# Side-chain chemistry of a minibinder for a bacterial DUF3768 protein

How does a small protein hold on to a surface where oily side chains, charged groups and exposed backbone lie close together? Covering the oily parts is usually favorable, but a polar group that loses its water needs a new partner. That is the problem posed by our site on a bacterial DUF3768 domain-containing protein.

Here is the target: MKCKTTRIRDLNDRARQSFAECRVHLTPAVRDHDSLNQILCNVQHYSSFTTDNDSYNEHDFGSFAVEDDVVFWKWDYLDLDLQYHSPDPADPNVTCRVLTIMFVDEY

And here is our starting minibinder, 75 residues long: SLTVYLVTGDGVHAITLPDELLDEVYEKAEKGDDMTLEDNNGEIHYVNVSIDEKNKEVVISYVEGPGYPAYIKLR

In silico complex, binder last:
Amino acid sequence: MKCKTTRIRDLNDRARQSFAECRVHLTPAVRDHDSLNQILCNVQHYSSFTTDNDSYNEHDFGSFAVEDDVVFWKWDYLDLDLQYHSPDPADPNVTCRVLTIMFVDEY
Amino acid sequence: SLTVYLVTGDGVHAITLPDELLDEVYEKAEKGDDMTLEDNNGEIHYVNVSIDEKNKEVVISYVEGPGYPAYIKLR
Repeated sequence: MKCKTTRIRDLNDRARQSFAECRVHLTPAVRDHDSLNQILCNVQHYSSFTTDNDSYNEHDFGSFAVEDDVVFWKWDYLDLDLQYHSPDPADPNVTCRVLTIMFVDEY
Repeated sequence: SLTVYLVTGDGVHAITLPDELLDEVYEKAEKGDDMTLEDNNGEIHYVNVSIDEKNKEVVISYVEGPGYPAYIKLR
């Protein structure tokens, strides 16, 4: 029905928008930031995908400014044991989706 | 509905509160009561809810253990 890329994108969007069906990791700098709630809200509502920054149409990373800082978020797809890459990122039954939120100078 | 975030060393725990549960949070906060909240991954969190009258907020904090509190504006 949906191609693999569309399935991955939809899984990524749903997990990012809800912080469900995933693990959300914050760097210490993000975790301790005065604007943490705004950062989390902005990640959940992020929609600034373009053909230049999202050429594979997977919605698997993005960035935005908060005051003088630039936030970067990205997906990683791991196996359920968190040891290797997922065997199939389009299949949530074999994938642990990890969203990392950091400042761009930490990437 | 309203989503709040409890942050621990393990990450972010997003809790979506439907209006009925949000009403319960406000009622218990008036008494400073403990309650349980289920996050969006199905994990249960034991929290205390109380009123911070100075800042006009409900404070949701873990009953035990490390974690960052969540805040909801009073209605």

All the structures and binding outcomes are predictions, with no affinity measurements behind them. At each step we make one replacement in the binder and compare it with the baseline, the best design so far. As we begin, the model cannot place the binder on the target with confidence.

## 1. N40H

The predicted affinity of the N40H variant, set against the baseline, comes out behind. We have exchanged a loop amide for an imidazole ring, but neither version docks reliably, so contacts cannot tell us why. We keep the asparagine.

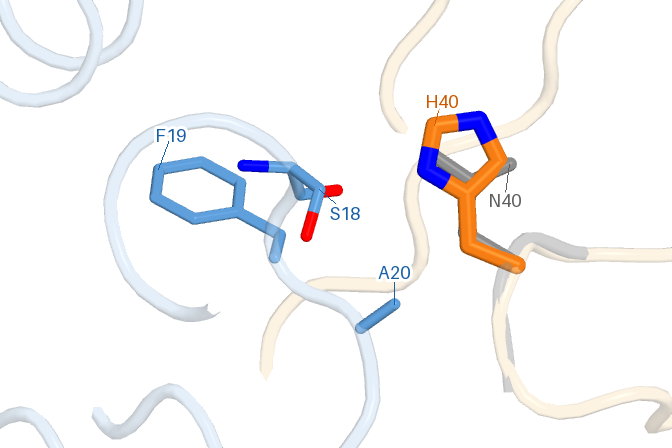
N40H beside target S18, F19 and A20, with the old side chain in gray, the new one in orange and target residues in blue. Only one of the repeated predictions is pictured each time, with dashes for its possible hydrogen bonds; the discussion ignores those that don't recur across predictions.

## 2. Y68Q

The model says Y68Q greatly strengthens the interface. The binder now takes up a well-defined position, with this loop glutamine resting against target R31. That contact may help, or the bulky tyrosine may simply have been in the way. Y68Q enters the baseline.

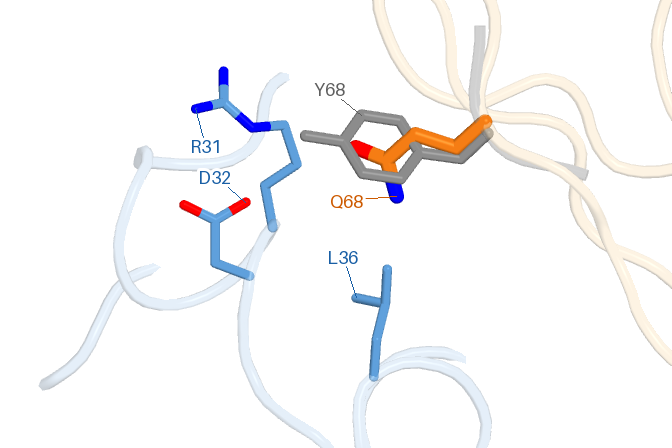
Y68Q with target R31, D32 and L36.

## 3. D10N

D10N is predicted to make the binder far less potent than the baseline. The loop aspartate only grazes target V24 and H25, yet with asparagine the docking becomes uncertain. Since the two are similar in size, we might infer that the negative charge matters, perhaps because target R31 is nearby. Aspartate stays.

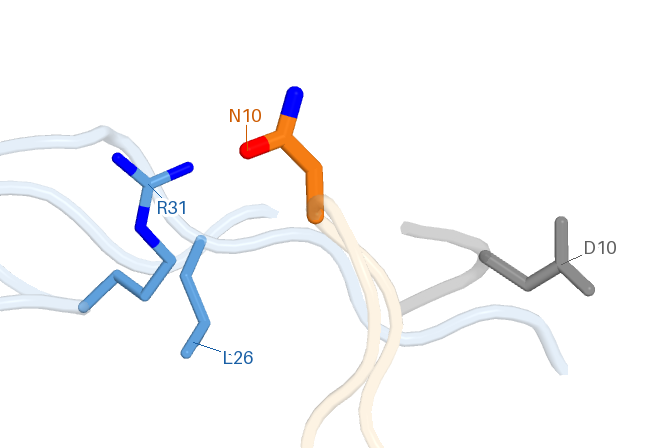
D10N, laid onto the earlier design's pose, with target L26 and R31.

## 4. Y5F

In predicted affinity, Y5F comes out ahead of the baseline. On the binder's first strand, tyrosine lies against target F19, L40 and Q44 and hydrogen-bonds to Q44. Phenylalanine gives up that bond, keeps the packing and adds target C41. This largely nonpolar patch seems to prefer a ring without the hydroxyl, and we carry F5 forward.

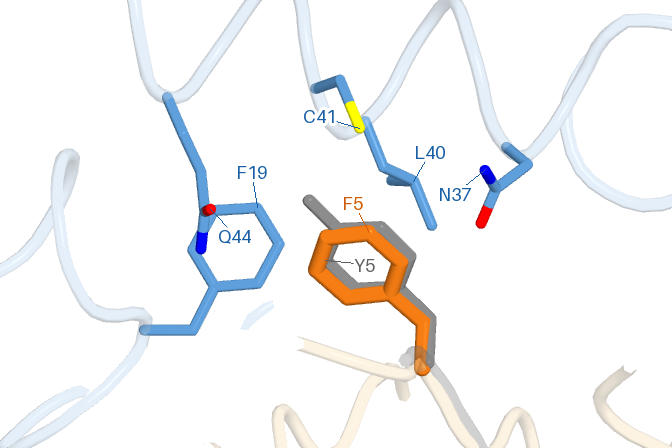
Y5F among target F19, N37, L40, C41 and Q44.

## 5. N41L

According to the model, N41L severely weakens the interface. From a binder loop, N41 touches target A20 and hydrogen-bonds to the backbone of E21 and C22. Leucine's side chain cannot make such bonds, which plausibly explains why no dependable complex emerges. The baseline stands.

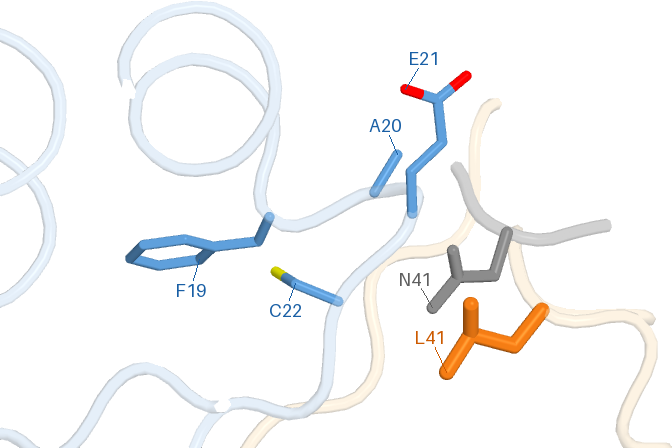
N41L beside target F19, A20, E21 and C22.

## 6. F5V

F5V is expected to leave the binder far less potent. We lose the ring that spans target F19, L40, C41 and Q44, and the binder's placement becomes uncertain. Valine is hydrophobic and comfortable in a strand, but probably too short for this patch. We retain phenylalanine.

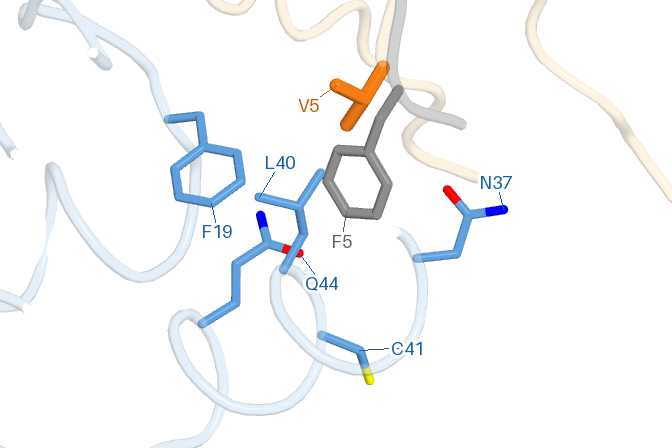
F5V with target F19, N37, L40, C41 and Q44.

## 7. F5L

The computed affinity of F5L falls far behind the baseline. Leucine reaches target F19 but misses L40, C41 and Q44. Other contacts rearrange, and binder N40 loses its hydrogen bond to the backbone of target S18. Being oily is apparently not enough here, so the broad, flat ring stays.

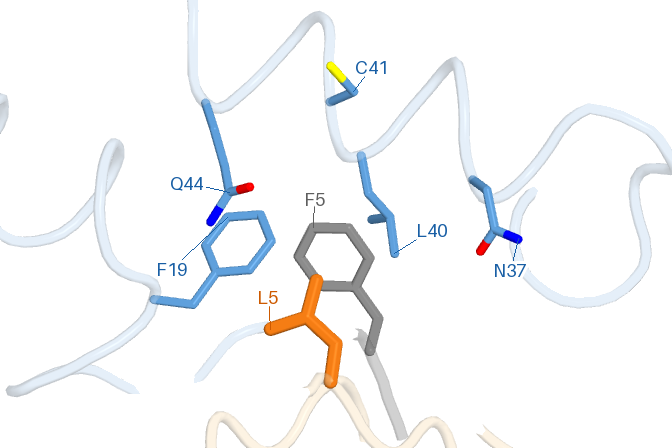
F5L facing target F19, N37, L40, C41 and Q44.

## 8. T3Y

The model says T3Y weakens the interface a great deal. Threonine, on the first strand, hardly meets target Q44, whereas tyrosine presses against S18 and Q44 and hydrogen-bonds to the backbone of Q17. Notice that added contact does not guarantee a better prediction. These contacts leave the loss unexplained, and we keep threonine.

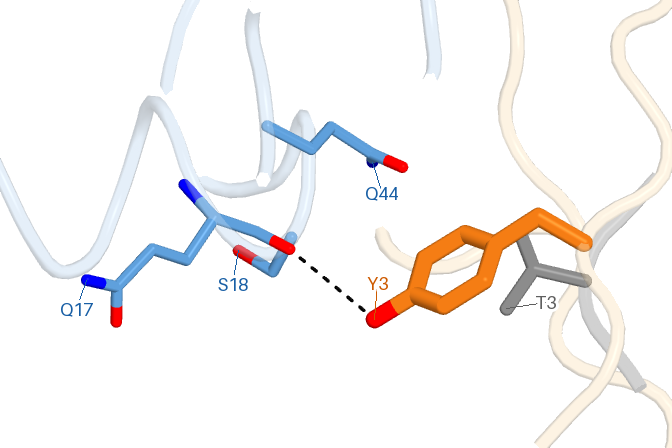
T3Y near target Q17, S18 and Q44.

## 9. G11Y

G11Y is predicted to render the binder far more potent. Glycine, on the second strand, just brushes target V24, while tyrosine lies along R23, V24 and H25 of a target strand. Binder V7 loses touch with target R31, but binder D10 gains a salt bridge to that arginine and a backbone-to-backbone hydrogen bond with target L26.

Glycine is very flexible, so a substantial side chain may both cover more surface and steady the pairing of the strands. Y11 joins the baseline.

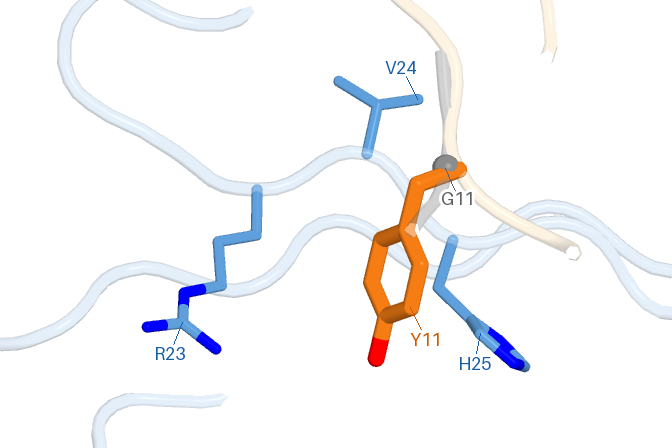
G11Y alongside target R23, V24 and H25.

## 10. V12S

Set against that baseline, V12S comes out far behind in predicted affinity. This second-strand valine nestles among target F19, V24, L26 and L40. Serine preserves the backbone hydrogen bond with V24 but packs only against L26. The binder shifts, and its F5 leaves target C41 and Q44. Valine's nonpolar bulk seems to hold the interface in position, and we keep it.

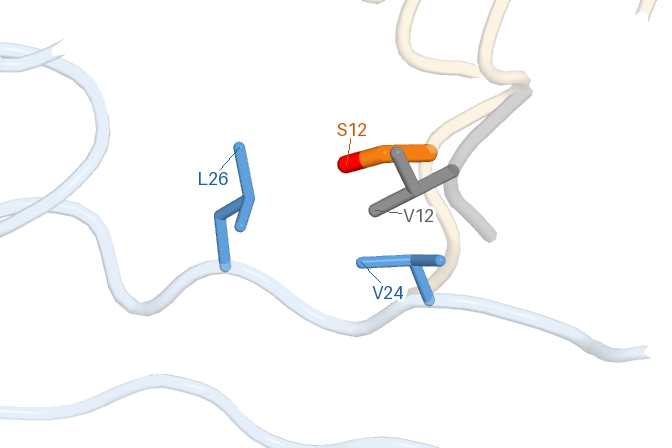
V12S, with the old binder laid onto the new pose, beside target V24 and L26.

## 11. N41H

In the model, N41H sharply weakens the interface. Histidine can form hydrogen bonds, yet here it merely skims target F19 through C22, without asparagine's bonds to the backbone. Presumably the ring cannot put its polar atoms where the amide does. N41 remains.

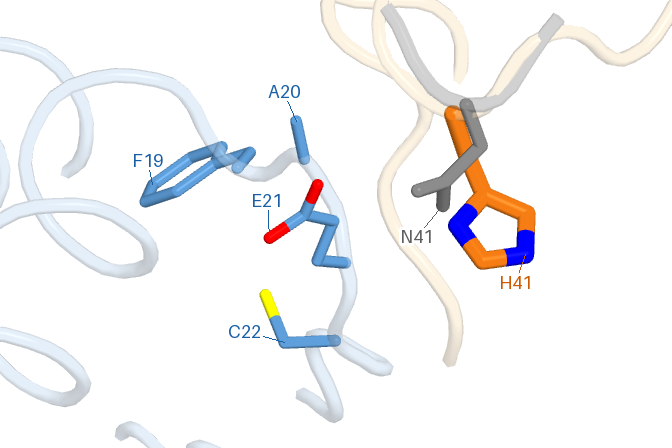
N41H with target F19, A20, E21 and C22.

## 12. V7D

V7D is expected to make the binder much less potent. The first-strand valine rests on target L26, while aspartate turns to target R31 and forms a salt bridge. Meanwhile binder D10 loses its own bridge to R31 and its backbone bond with L26, and binder V12 leaves target L40. The new charge pair apparently cannot repay the disturbed packing and strand pairing, so valine stays.

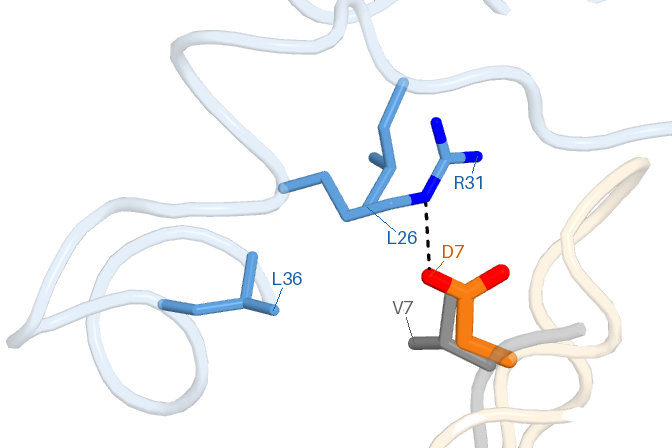
V7D among target L26, R31 and L36.

## 13. Y11L

The predicted affinity of Y11L comes out about even with the baseline. Leucine covers target H25 but gives up R23 and V24. Binder D10 trades its salt bridge for packing and a hydrogen bond with H25, and binder V7 regains target R31. These adjustments may compensate, which suggests that neither the aromatic ring nor that bridge is indispensable. We continue with tyrosine.

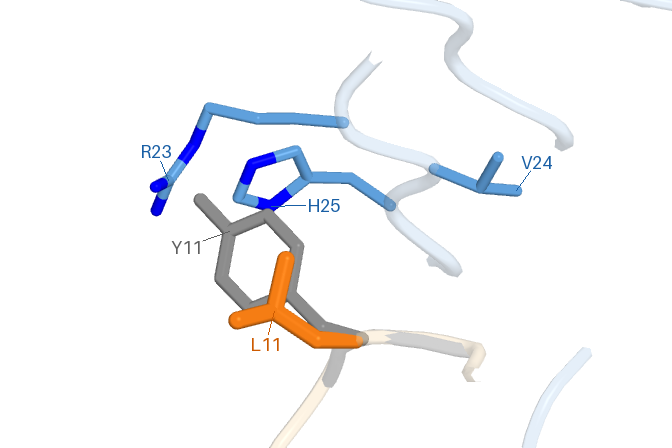
Y11L alongside target R23, V24 and H25.

## 14. Q68E

The model says Q68E leaves the interface about as strong as before. You might expect glutamate to pair with target R31, where glutamine rests, but it makes no lasting contact with the target. So the gain in step 2 may owe more to removing tyrosine than to touching R31. We keep glutamine.

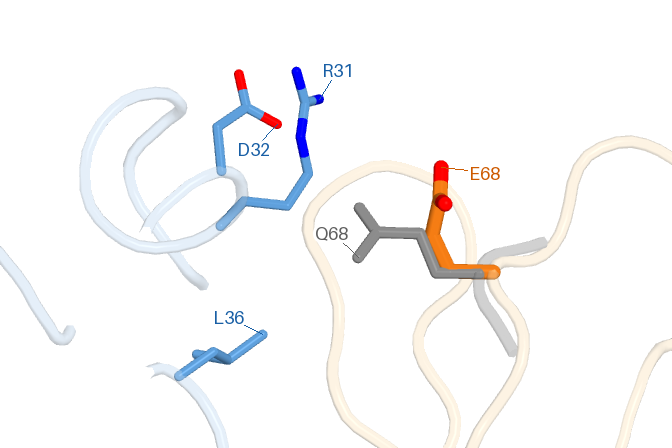
Q68E near target R31, D32 and L36.

## 15. N40L

N40L is predicted to leave the binder far less potent. Both residues pack against target A20 from this loop position, but only asparagine hydrogen-bonds to the backbone of target S18. That bond is the likeliest explanation, and the earlier histidine result also fits a preference for the small amide. The baseline is unchanged.

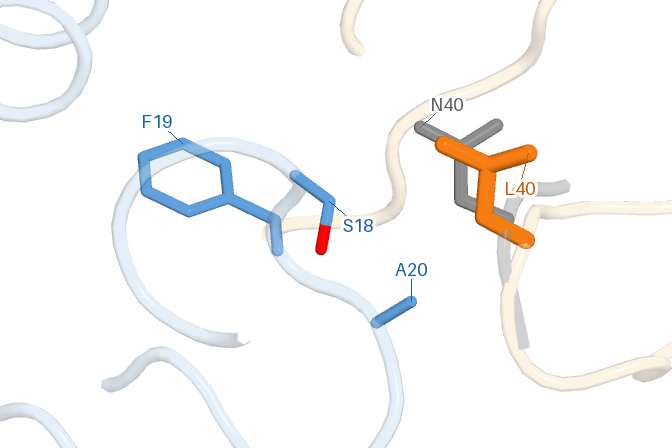
N40L beside target S18, F19 and A20.

## 16. N41V

In computed affinity, N41V trails the baseline by a wide margin. Valine still touches target A20, but the bonds to the backbone of E21 and C22 disappear. Together with leucine and histidine, it points to a need for asparagine's particular hydrogen-bonding geometry. We retain N41.

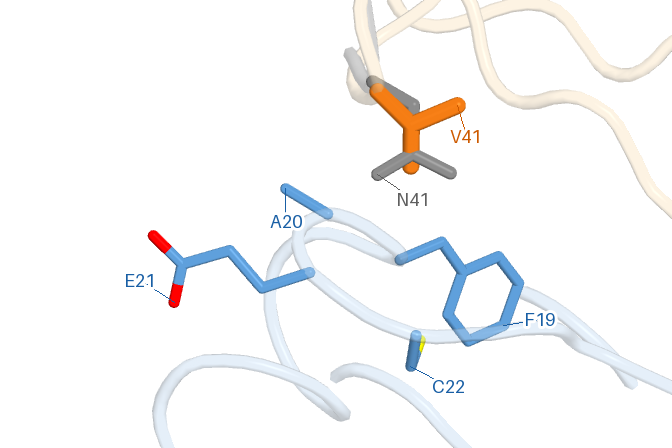
N41V next to target F19, A20, E21 and C22.

## 17. V7Q

According to the model, V7Q greatly weakens the interface. Valine's packing against target L26 gives way to glancing contact with L26, R31 and L36. A neutral polar residue thus fares poorly, as the charged aspartate does, suggesting that compact nonpolar contact is what counts. Valine remains.

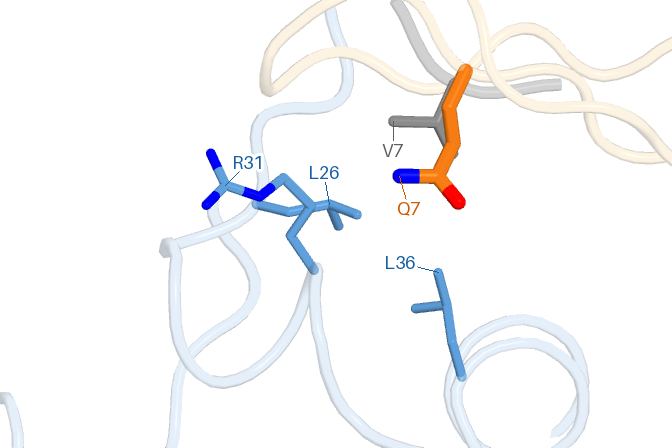
V7Q with target L26, R31 and L36.

## What the target asks of a binder

The best design overall is the baseline from step 9, carrying Y5F, G11Y and Y68Q. It has a confidently modelled interface and is predicted to bind far better than the start.

Here is its sequence: SLTVFLVTGDYVHAITLPDELLDEVYEKAEKGDDMTLEDNNGEIHYVNVSIDEKNKEVVISYVEGPGQPAYIKLR

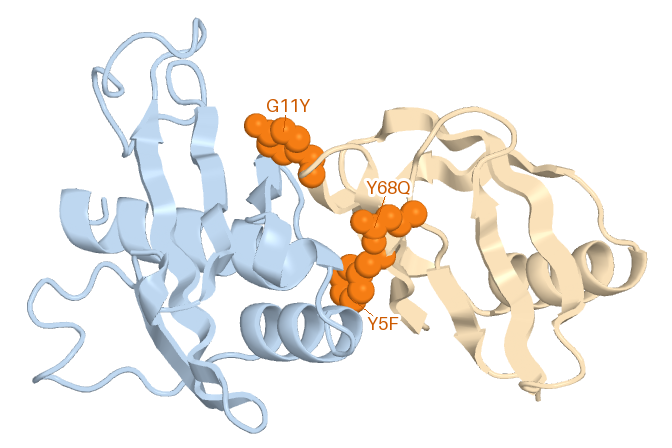
The whole final complex, with the target in pale blue, the binder in pale orange and the side chains that differ from the start as orange spheres.

So what do the predictions favor? First, they favor a closely fitted hydrophobic center. Binder F5 lies across target F19 and the helix bearing N37, L40, C41 and Q44. Binder V12 meets target F19, V24, L26 and L40, with binder V7 on L26 and the untested A14 on F19. Smaller aliphatic residues at position 5 and polar ones at 7 or 12 are strongly disfavored.

Second, they favor pairing with the target's strand, through backbone bonds from binder D10 and V12 to target L26 and V24. Position 10 prefers aspartate to its neutral amide. Position 11 does much better with tyrosine than with glycine, and leucine serves about equally well.

Third, they favor asparagines at binder positions 40 and 41, where small amides can bond to the target backbone at S18, E21 and C22. Neither histidine nor the hydrophobic replacements we have seen can stand in for them.

Finally, at the margins, binder position 68 accepts glutamine or glutamate, and the predictions favor keeping bulky tyrosine away from both that position and position 3.